# Minibinder edits against a Csx1-like protein

The target is the CRISPR system endoribonuclease Csx1-like domain-containing protein from Desulfonema magnum.

Target sequence: MTVTRLDRVREQMSDFGGNLVGDGIHAARWCLEHNLIQQGYTILQETLVSYFVSGIDEKPEDLKDKNREVSRKAARIRDISTQAVKICRDSLPENKWAKPAADHPEVTRKFLAFYGPRKELLEVFNKLSNYRNDLNHAGYRQNPMKSDSFEKNLAGLIKSIERYGFHSAESE

Starting binder: MKFYYFPDLSDDQNRMFNELVRAHEKLLNNEDGDDDMEEYIEIFLKILDTDNDDMIKYAMYLFLPVRLRYPGYFKYFLKKLDED

Co-folded model of the target and the binder:
């Protein structure tokens, strides 16, 4: 009859249904409501990256060092995903790709193919990344962009992601 | 430095949850720090031991980016839970 710590985690994981983007939005809104602004931006960014990775036919394992079971670092595929956003944004030719994207050109091309019809979402991701970088610098340099702006921008990003219409991909 | 007040938590619960928030911020700002992840997980385990629904729910919200970005740490976390 004793509820274990593992049981408590399993119960809370069931509160996050199979809606990856919805789960991220819910957690980010909770962060906004509780003034956890840095955490809200982080949740949204990681949610979109996970959506990108799920959108291509690749396993999320480390592409090079998968023999290291104890590795606790993020999978290299996530780094390639974010580099591919930059490649798409700047229309970089393949000889300008940075590592690790350059080392895994087939994976990188899958992301570019996924991003091609989703440029509005990439614009949202780029705004999110820029605001998060600005937030990290504001505490050090007293950026004229005030905390009210970061809160309003986070709320706006949540709305933009909600309105993007992830459901419309299969409405045909 | 920053203190995040949660009106639905007691004073002791707020202090403990703020320890988790601070550890989470360290983890986000100091990528690939195994010591920072160990600290975060240890505080998370203390929150689980409170057996308080709100504390656990809030900790699981913060845990989402750890689950998404650090799948190896999520596997390690589940192993630590299972060591009981």
């Amino acid at each position: 009859m004793t509820v274990t710590r593992l049981d408590r985690v399993r119960e809370q994981m069931s509160d996050f249904g199979g809606n990856l983007v919805g789960d991220g939005i819910h957690a980010a809104r909770w962060c906004l409501e509780h003034n956890l602004i840095q955490q809200g931006y982080t949740i949204l960014q990681e949610t979109l990256v996970s959506y990108f990775v799920s959108g291509i036919d690749e396993k999320p394992e480390d592409l090079k060092d998968k023999n290291r079971e104890v590795s606790r670092k993020a999978a290299r595929i996530r780094d390639i995903s974010t580099q591919a956003v930059k490649i798409c944004r700047d229309s970089l030719p393949e000889n300008k790709w940075a590592k690790p994207a350059a080392d895994h050109p087939e994976v990188t091309r899958k992301f570019l193919a996924f991003y091609g019809p989703r440029k509005e979402l990439l614009e949202v991701f780029n705004k999110l990344s820029n605001y998060r970088n600005d937030l990290n610098h504001a505490g050090y340099r007293q950026n004229p962009m005030k905390s009210d702006s970061f809160e309003k921008n986070l709320a706006g990003l949540i709305k933009s992601i909600e309105r993007y219409g992830f459901h419309s991909a299969e409405s045909e | 430095m920053k203190f995040y007040y949660f009106p639905d938590l007691s004073d002791d619960q707020n202090r403990m949850f703020n320890e988790l928030v601070r550890a989470h911020e360290k983890l986000l700002n100091n990528e690939d720090g195994d010591d920072d992840m160990e600290e975060y997980i240890e505080i998370f385990l203390k929150i689980l031991d409170t057996d308080n629904d709100d504390m656990i729910k809030y900790a699981m919200y913060l845990f989402l980016p750890v689950r998404l970005r650090y799948p190896g740490y999520f596997k390690y976390f589940l192993k630590k839970l299972d060591e009981d």

All structures and outcomes here are computed, not measured, with each edit judged by comparing predicted interfaces.

## Step 1: R67L

Binder R67, in helix 3, only grazes target M13 and F16. From what the model says, R67L likely diminishes binding greatly. The binder can no longer be placed reliably, which such light contacts do not explain. The starting design remains the parent.

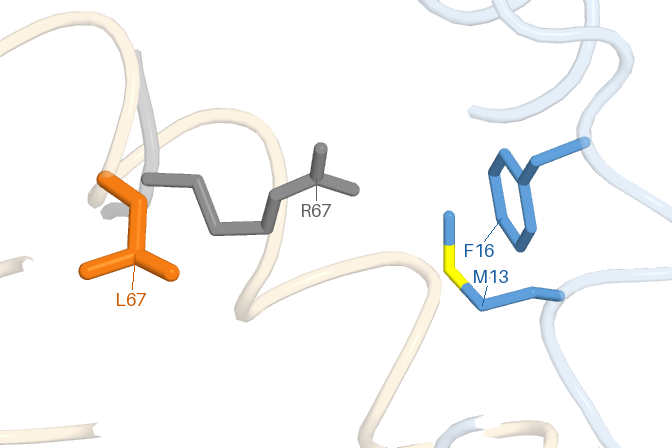
R67L near target M13 and F16, with the old side chain gray, the new one orange and target residues blue. Throughout, dashed lines are the polar contacts of just the one model drawn; only those that persist from model to model count as bonds in the text.

## Step 2: L81A

Binder L81, in helix 4, rests against target R5, L6 and V9. Incorporating L81A is predicted to boost affinity. Alanine keeps only R5, and binder R69 loses its salt bridge to target E46. These losses do not explain the gain, though less bulk may let the helix settle more comfortably. L81A is carried into the parent.

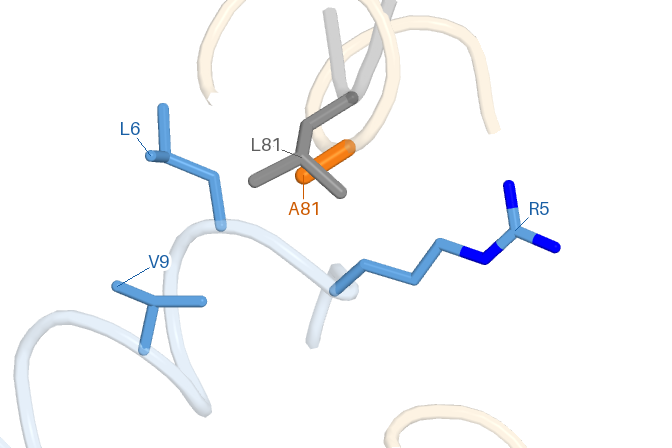
L81A beside target R5, L6 and V9.

## Step 3: L48Q

Binder L48, in helix 2, lies against target R5 and V9. In this model, L48Q appears to leave the binder far worse at binding. Glutamine retains only V9, and its polar amide probably suits this greasy patch poorly. The edit is dropped.

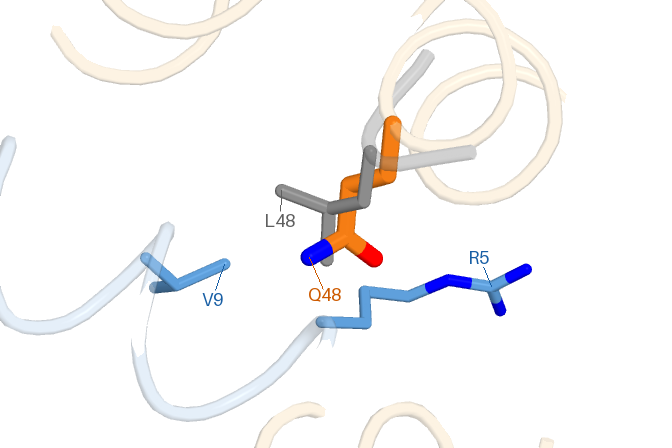
L48Q with target R5 and V9.

## Step 4: L28T

Consider L28T, in binder helix 1, where leucine covers target Q38, Q39 and T42. It hurts predicted binding badly. Threonine reaches only T42, suggesting that a longer nonpolar side chain is needed to span the glutamines. The parent keeps L28.

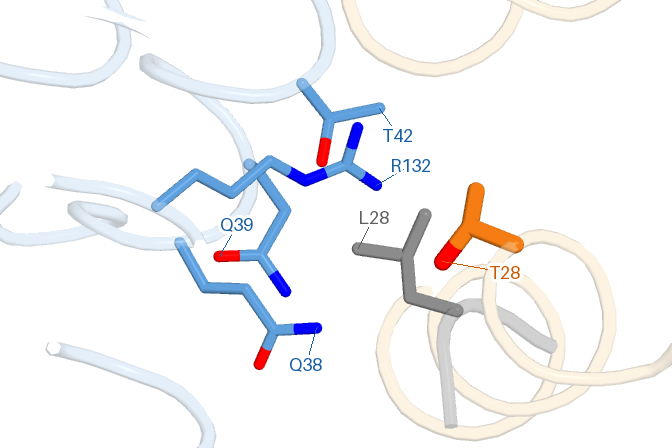
L28T among target Q38, Q39, T42 and R132.

## Step 5: D82A

Binder D82, in helix 4, sits against target L6. The model says D82A likely diminishes binding. Alanine hardly reaches L6, and binder L28 loses target Q38. The lost packing may outweigh the salt bridges that appear elsewhere. D82 stays.

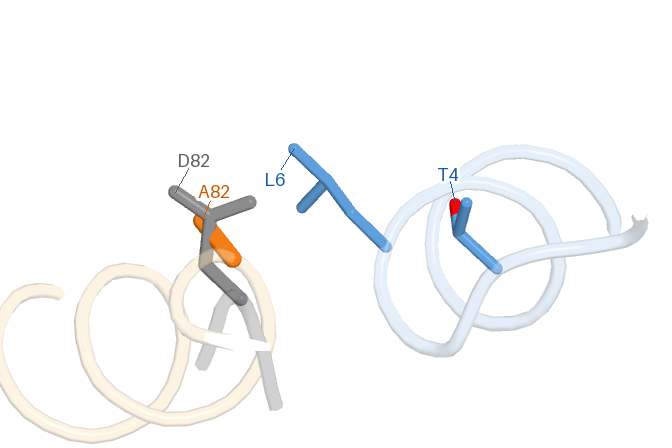
D82A near target T4 and L6.

## Step 6: Y4S

Binder Y4, in the N-terminal loop, leans on target N35 and L36. Incorporating Y4S is expected to reduce affinity. Serine merely brushes those residues and target H34, probably leaving bare a loop that the ring covered. The parent is unchanged.

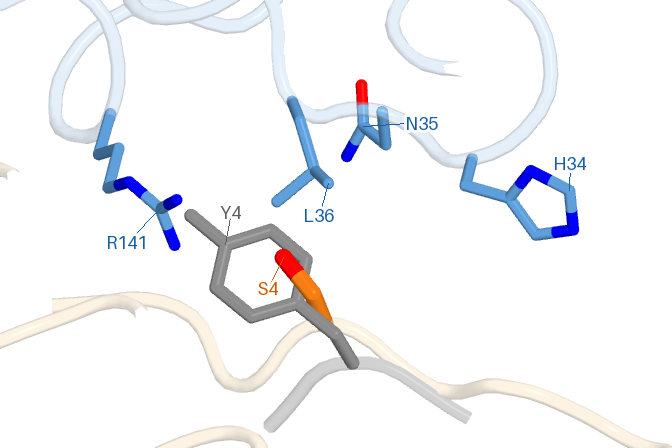
Y4S with target H34, N35, L36 and R141.

## Step 7: F6L

Binder F6, in the same loop, contacts target W30, H34 and L36. In this model, F6L appears to leave the binder worse at binding. Leucine holds only H34, and binder L62 also loses target W30. A broad aromatic ring seems to fill this corner better, so F6 stays.

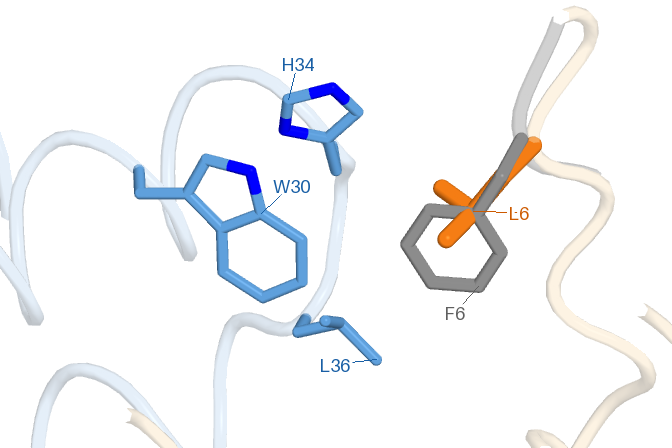
F6L beside target W30, H34 and L36.

## Step 8: R69D

Take R69D, in binder helix 3. The arginine lies along target E46 and forms a salt bridge with D79, close to the target's like-charged R78. The edit hurts modelled binding severely. Aspartate pairs with R78 but gives up D79 and puts negative charge beside E46, so the site probably prefers a long, positive side chain. The edit is dropped.

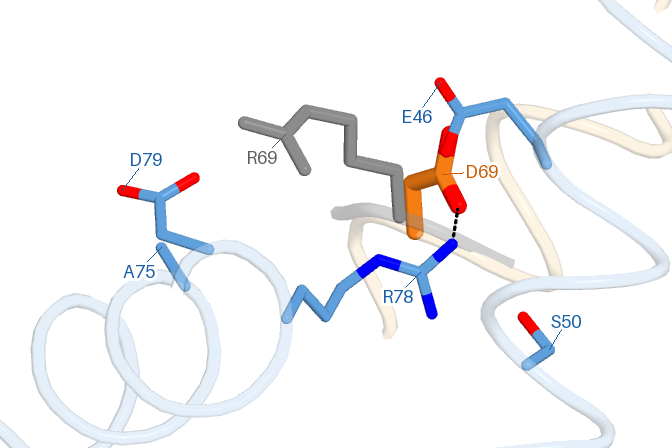
R69D among target E46, S50, A75, R78 and D79.

## Step 9: N52E

Binder N52, in the loop before helix 3, makes only glancing contact with target R8. From what the model says, N52E likely diminishes binding. Glutamate is just as peripheral and forms no salt bridge, so the contacts leave the decline unexplained. N52 stays.

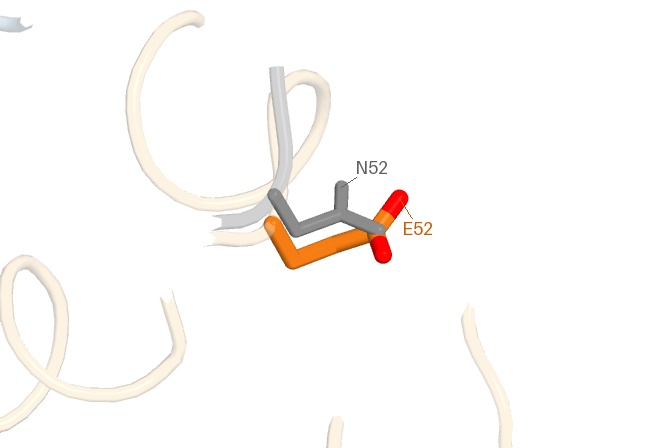
N52E, with no target residue close enough to be drawn.

## Step 10: N29H

Binder N29, in helix 1, hydrogen-bonds to target Q38. Incorporating N29H is predicted to reduce affinity. Histidine only skims Q38, presumably because its ring cannot reproduce the amide's bonding geometry. The parent keeps N29.

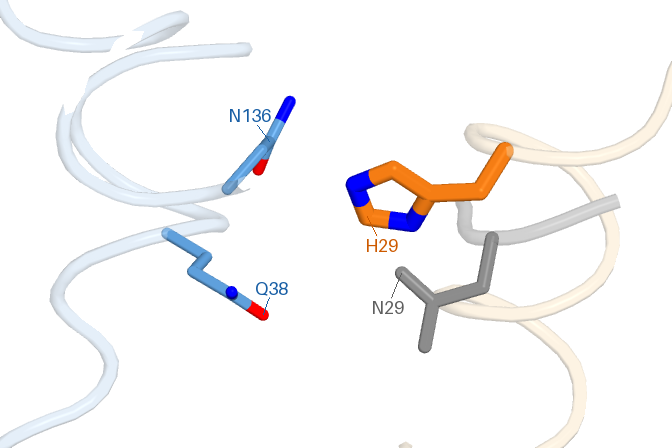
N29H near target Q38 and N136.

## Step 11: L48V

This edit returns to binder L48, which lies against target R5 and V9. In this model, L48V appears to leave the binder worse at binding, though less so than glutamine does. Valine keeps both contacts but is shorter and less suited to a helix. Together, the variants suggest that shape matters here as well as nonpolar character. L48 stays.

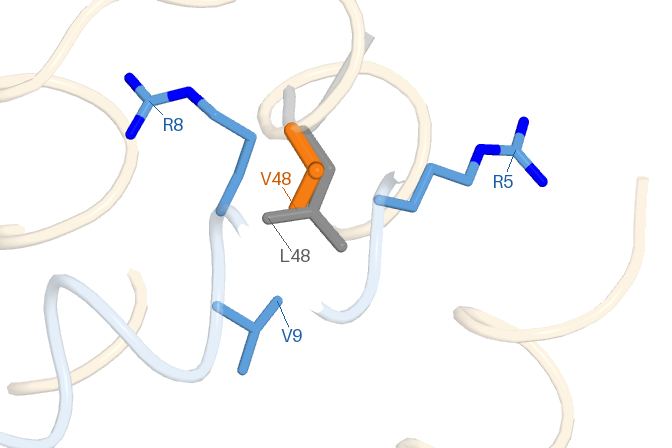
L48V with target R5, R8 and V9.

## Step 12: K57R

Now take K57R, in binder helix 3, where lysine scarcely meets target Q12. It hurts predicted binding. Arginine gains a salt bridge to target D15, but binder H24 loses target Q39, and binder L28 and N29 lose Q38. The new pair may come at the expense of helix 1's seating. The edit is dropped.

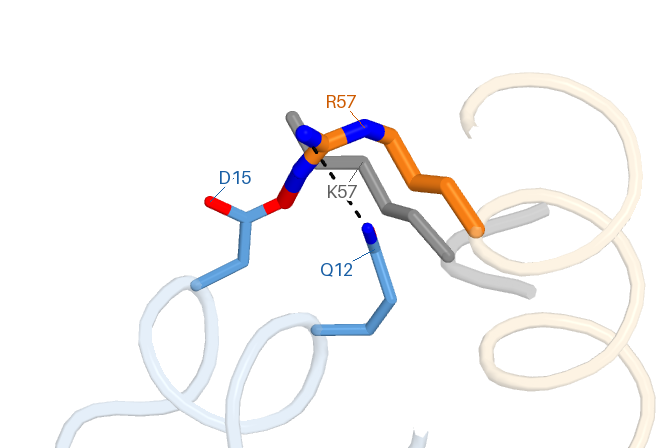
K57R beside target Q12 and D15.

## Step 13: L68E

Binder L68, in helix 3, rests on target E46, and its backbone hydrogen-bonds to target R78. The model says L68E likely has little effect on binding. Glutamate trades those contacts for packing against target L20 and S50 and a hydrogen bond to S50. The exchange seems about even, and the parent keeps L68.

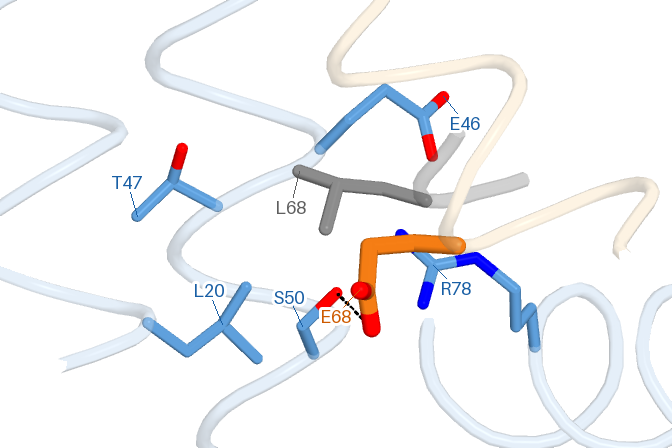
L68E among target L20, E46, T47, S50 and R78.

## Step 14: V21W

Binder V21, in helix 1, nestles against target L36. Incorporating V21W is expected to reduce affinity sharply. Tryptophan meets target Q39 instead, while binder Y4, F17 and H24 lose target N35, W30 and Q39, respectively. The large ring probably pries this region apart. V21 stays.

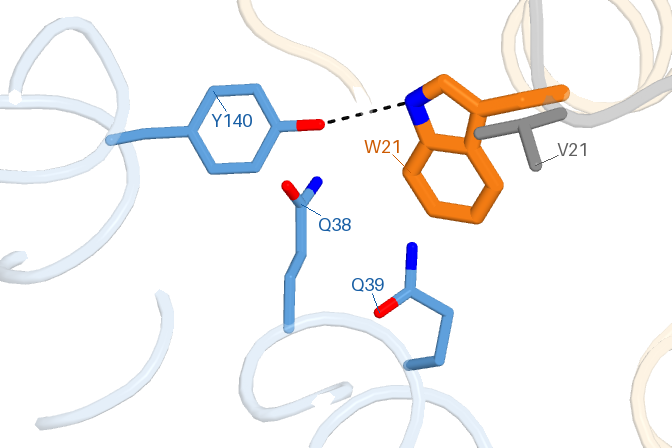
V21W near target Q38, Q39 and Y140, with the old binder laid onto the new pose.

## Step 15: Y58F

Binder Y58, in helix 3, lies against target W30. In this model, Y58F appears to leave the binder worse at binding. Phenylalanine keeps W30, but binder L62 loses it. The hydroxyl may help position the local side chains, although it shows no hydrogen bond to the target. Y58 stays.

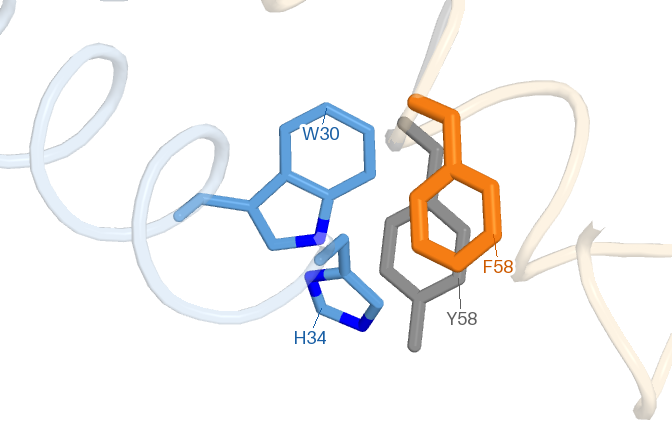
Y58F with target W30 and H34.

## Step 16: M60L

Consider M60L, in binder helix 3, where methionine touches target V9, Q12 and M13. It helps predicted binding. Leucine keeps Q12 and M13 and exchanges V9 for F16. The backbone of binder L48 and T50 gains hydrogen bonds to target R8, while binder D51 loses its salt bridge there. The branched, less flexible side chain may fit this largely nonpolar patch more snugly. M60L is carried forward.

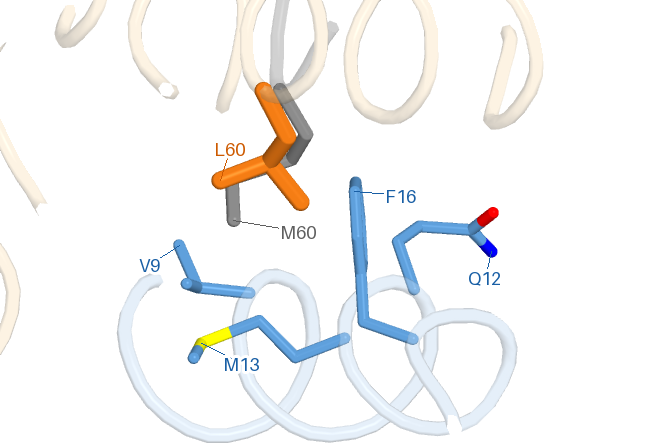
M60L among target V9, Q12, M13 and F16.

## What this target wants from a binder

The best design is L81A+M60L. It has a confidently modelled interface and is predicted to bind far better than the starting binder.

Final binder: MKFYYFPDLSDDQNRMFNELVRAHEKLLNNEDGDDDMEEYIEIFLKILDTDNDDMIKYALYLFLPVRLRYPGYFKYFLKKADED

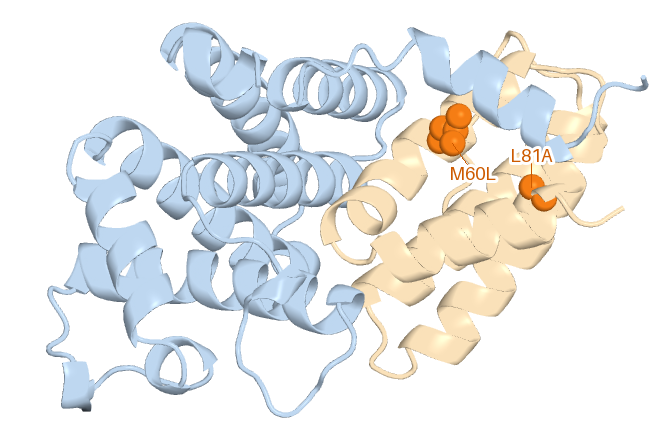
The final complex, with the target pale blue, the binder pale orange and the side chains that differ from the start as orange spheres.

Along the target's first helix, from R5 to M13, the predictions favor leucine at binder positions 48 and 60, a small alanine at 81 and aspartate at 82. Around target W30, H34, N35 and L36, they favor aromatic Y4, F6 and Y58, with a compact valine at 21. Binder Y61 and P65 also make broad contact with the target but are untested.

At target Q38, Q39 and T42, the preference is for binder L28's reach and N29's hydrogen-bonding amide. Between target E46 and D79, it is for binder R69, while position 68 accepts leucine or glutamate. Binder N52, K57 and R67 are best retained despite their light contacts.

The predictions argue most strongly against glutamine at 48, threonine at 28, tryptophan at 21, leucine at 67 and negative charge at 69. A new salt bridge alone does not signal improvement, since those made by K57R and R69D both come with weaker predicted binding.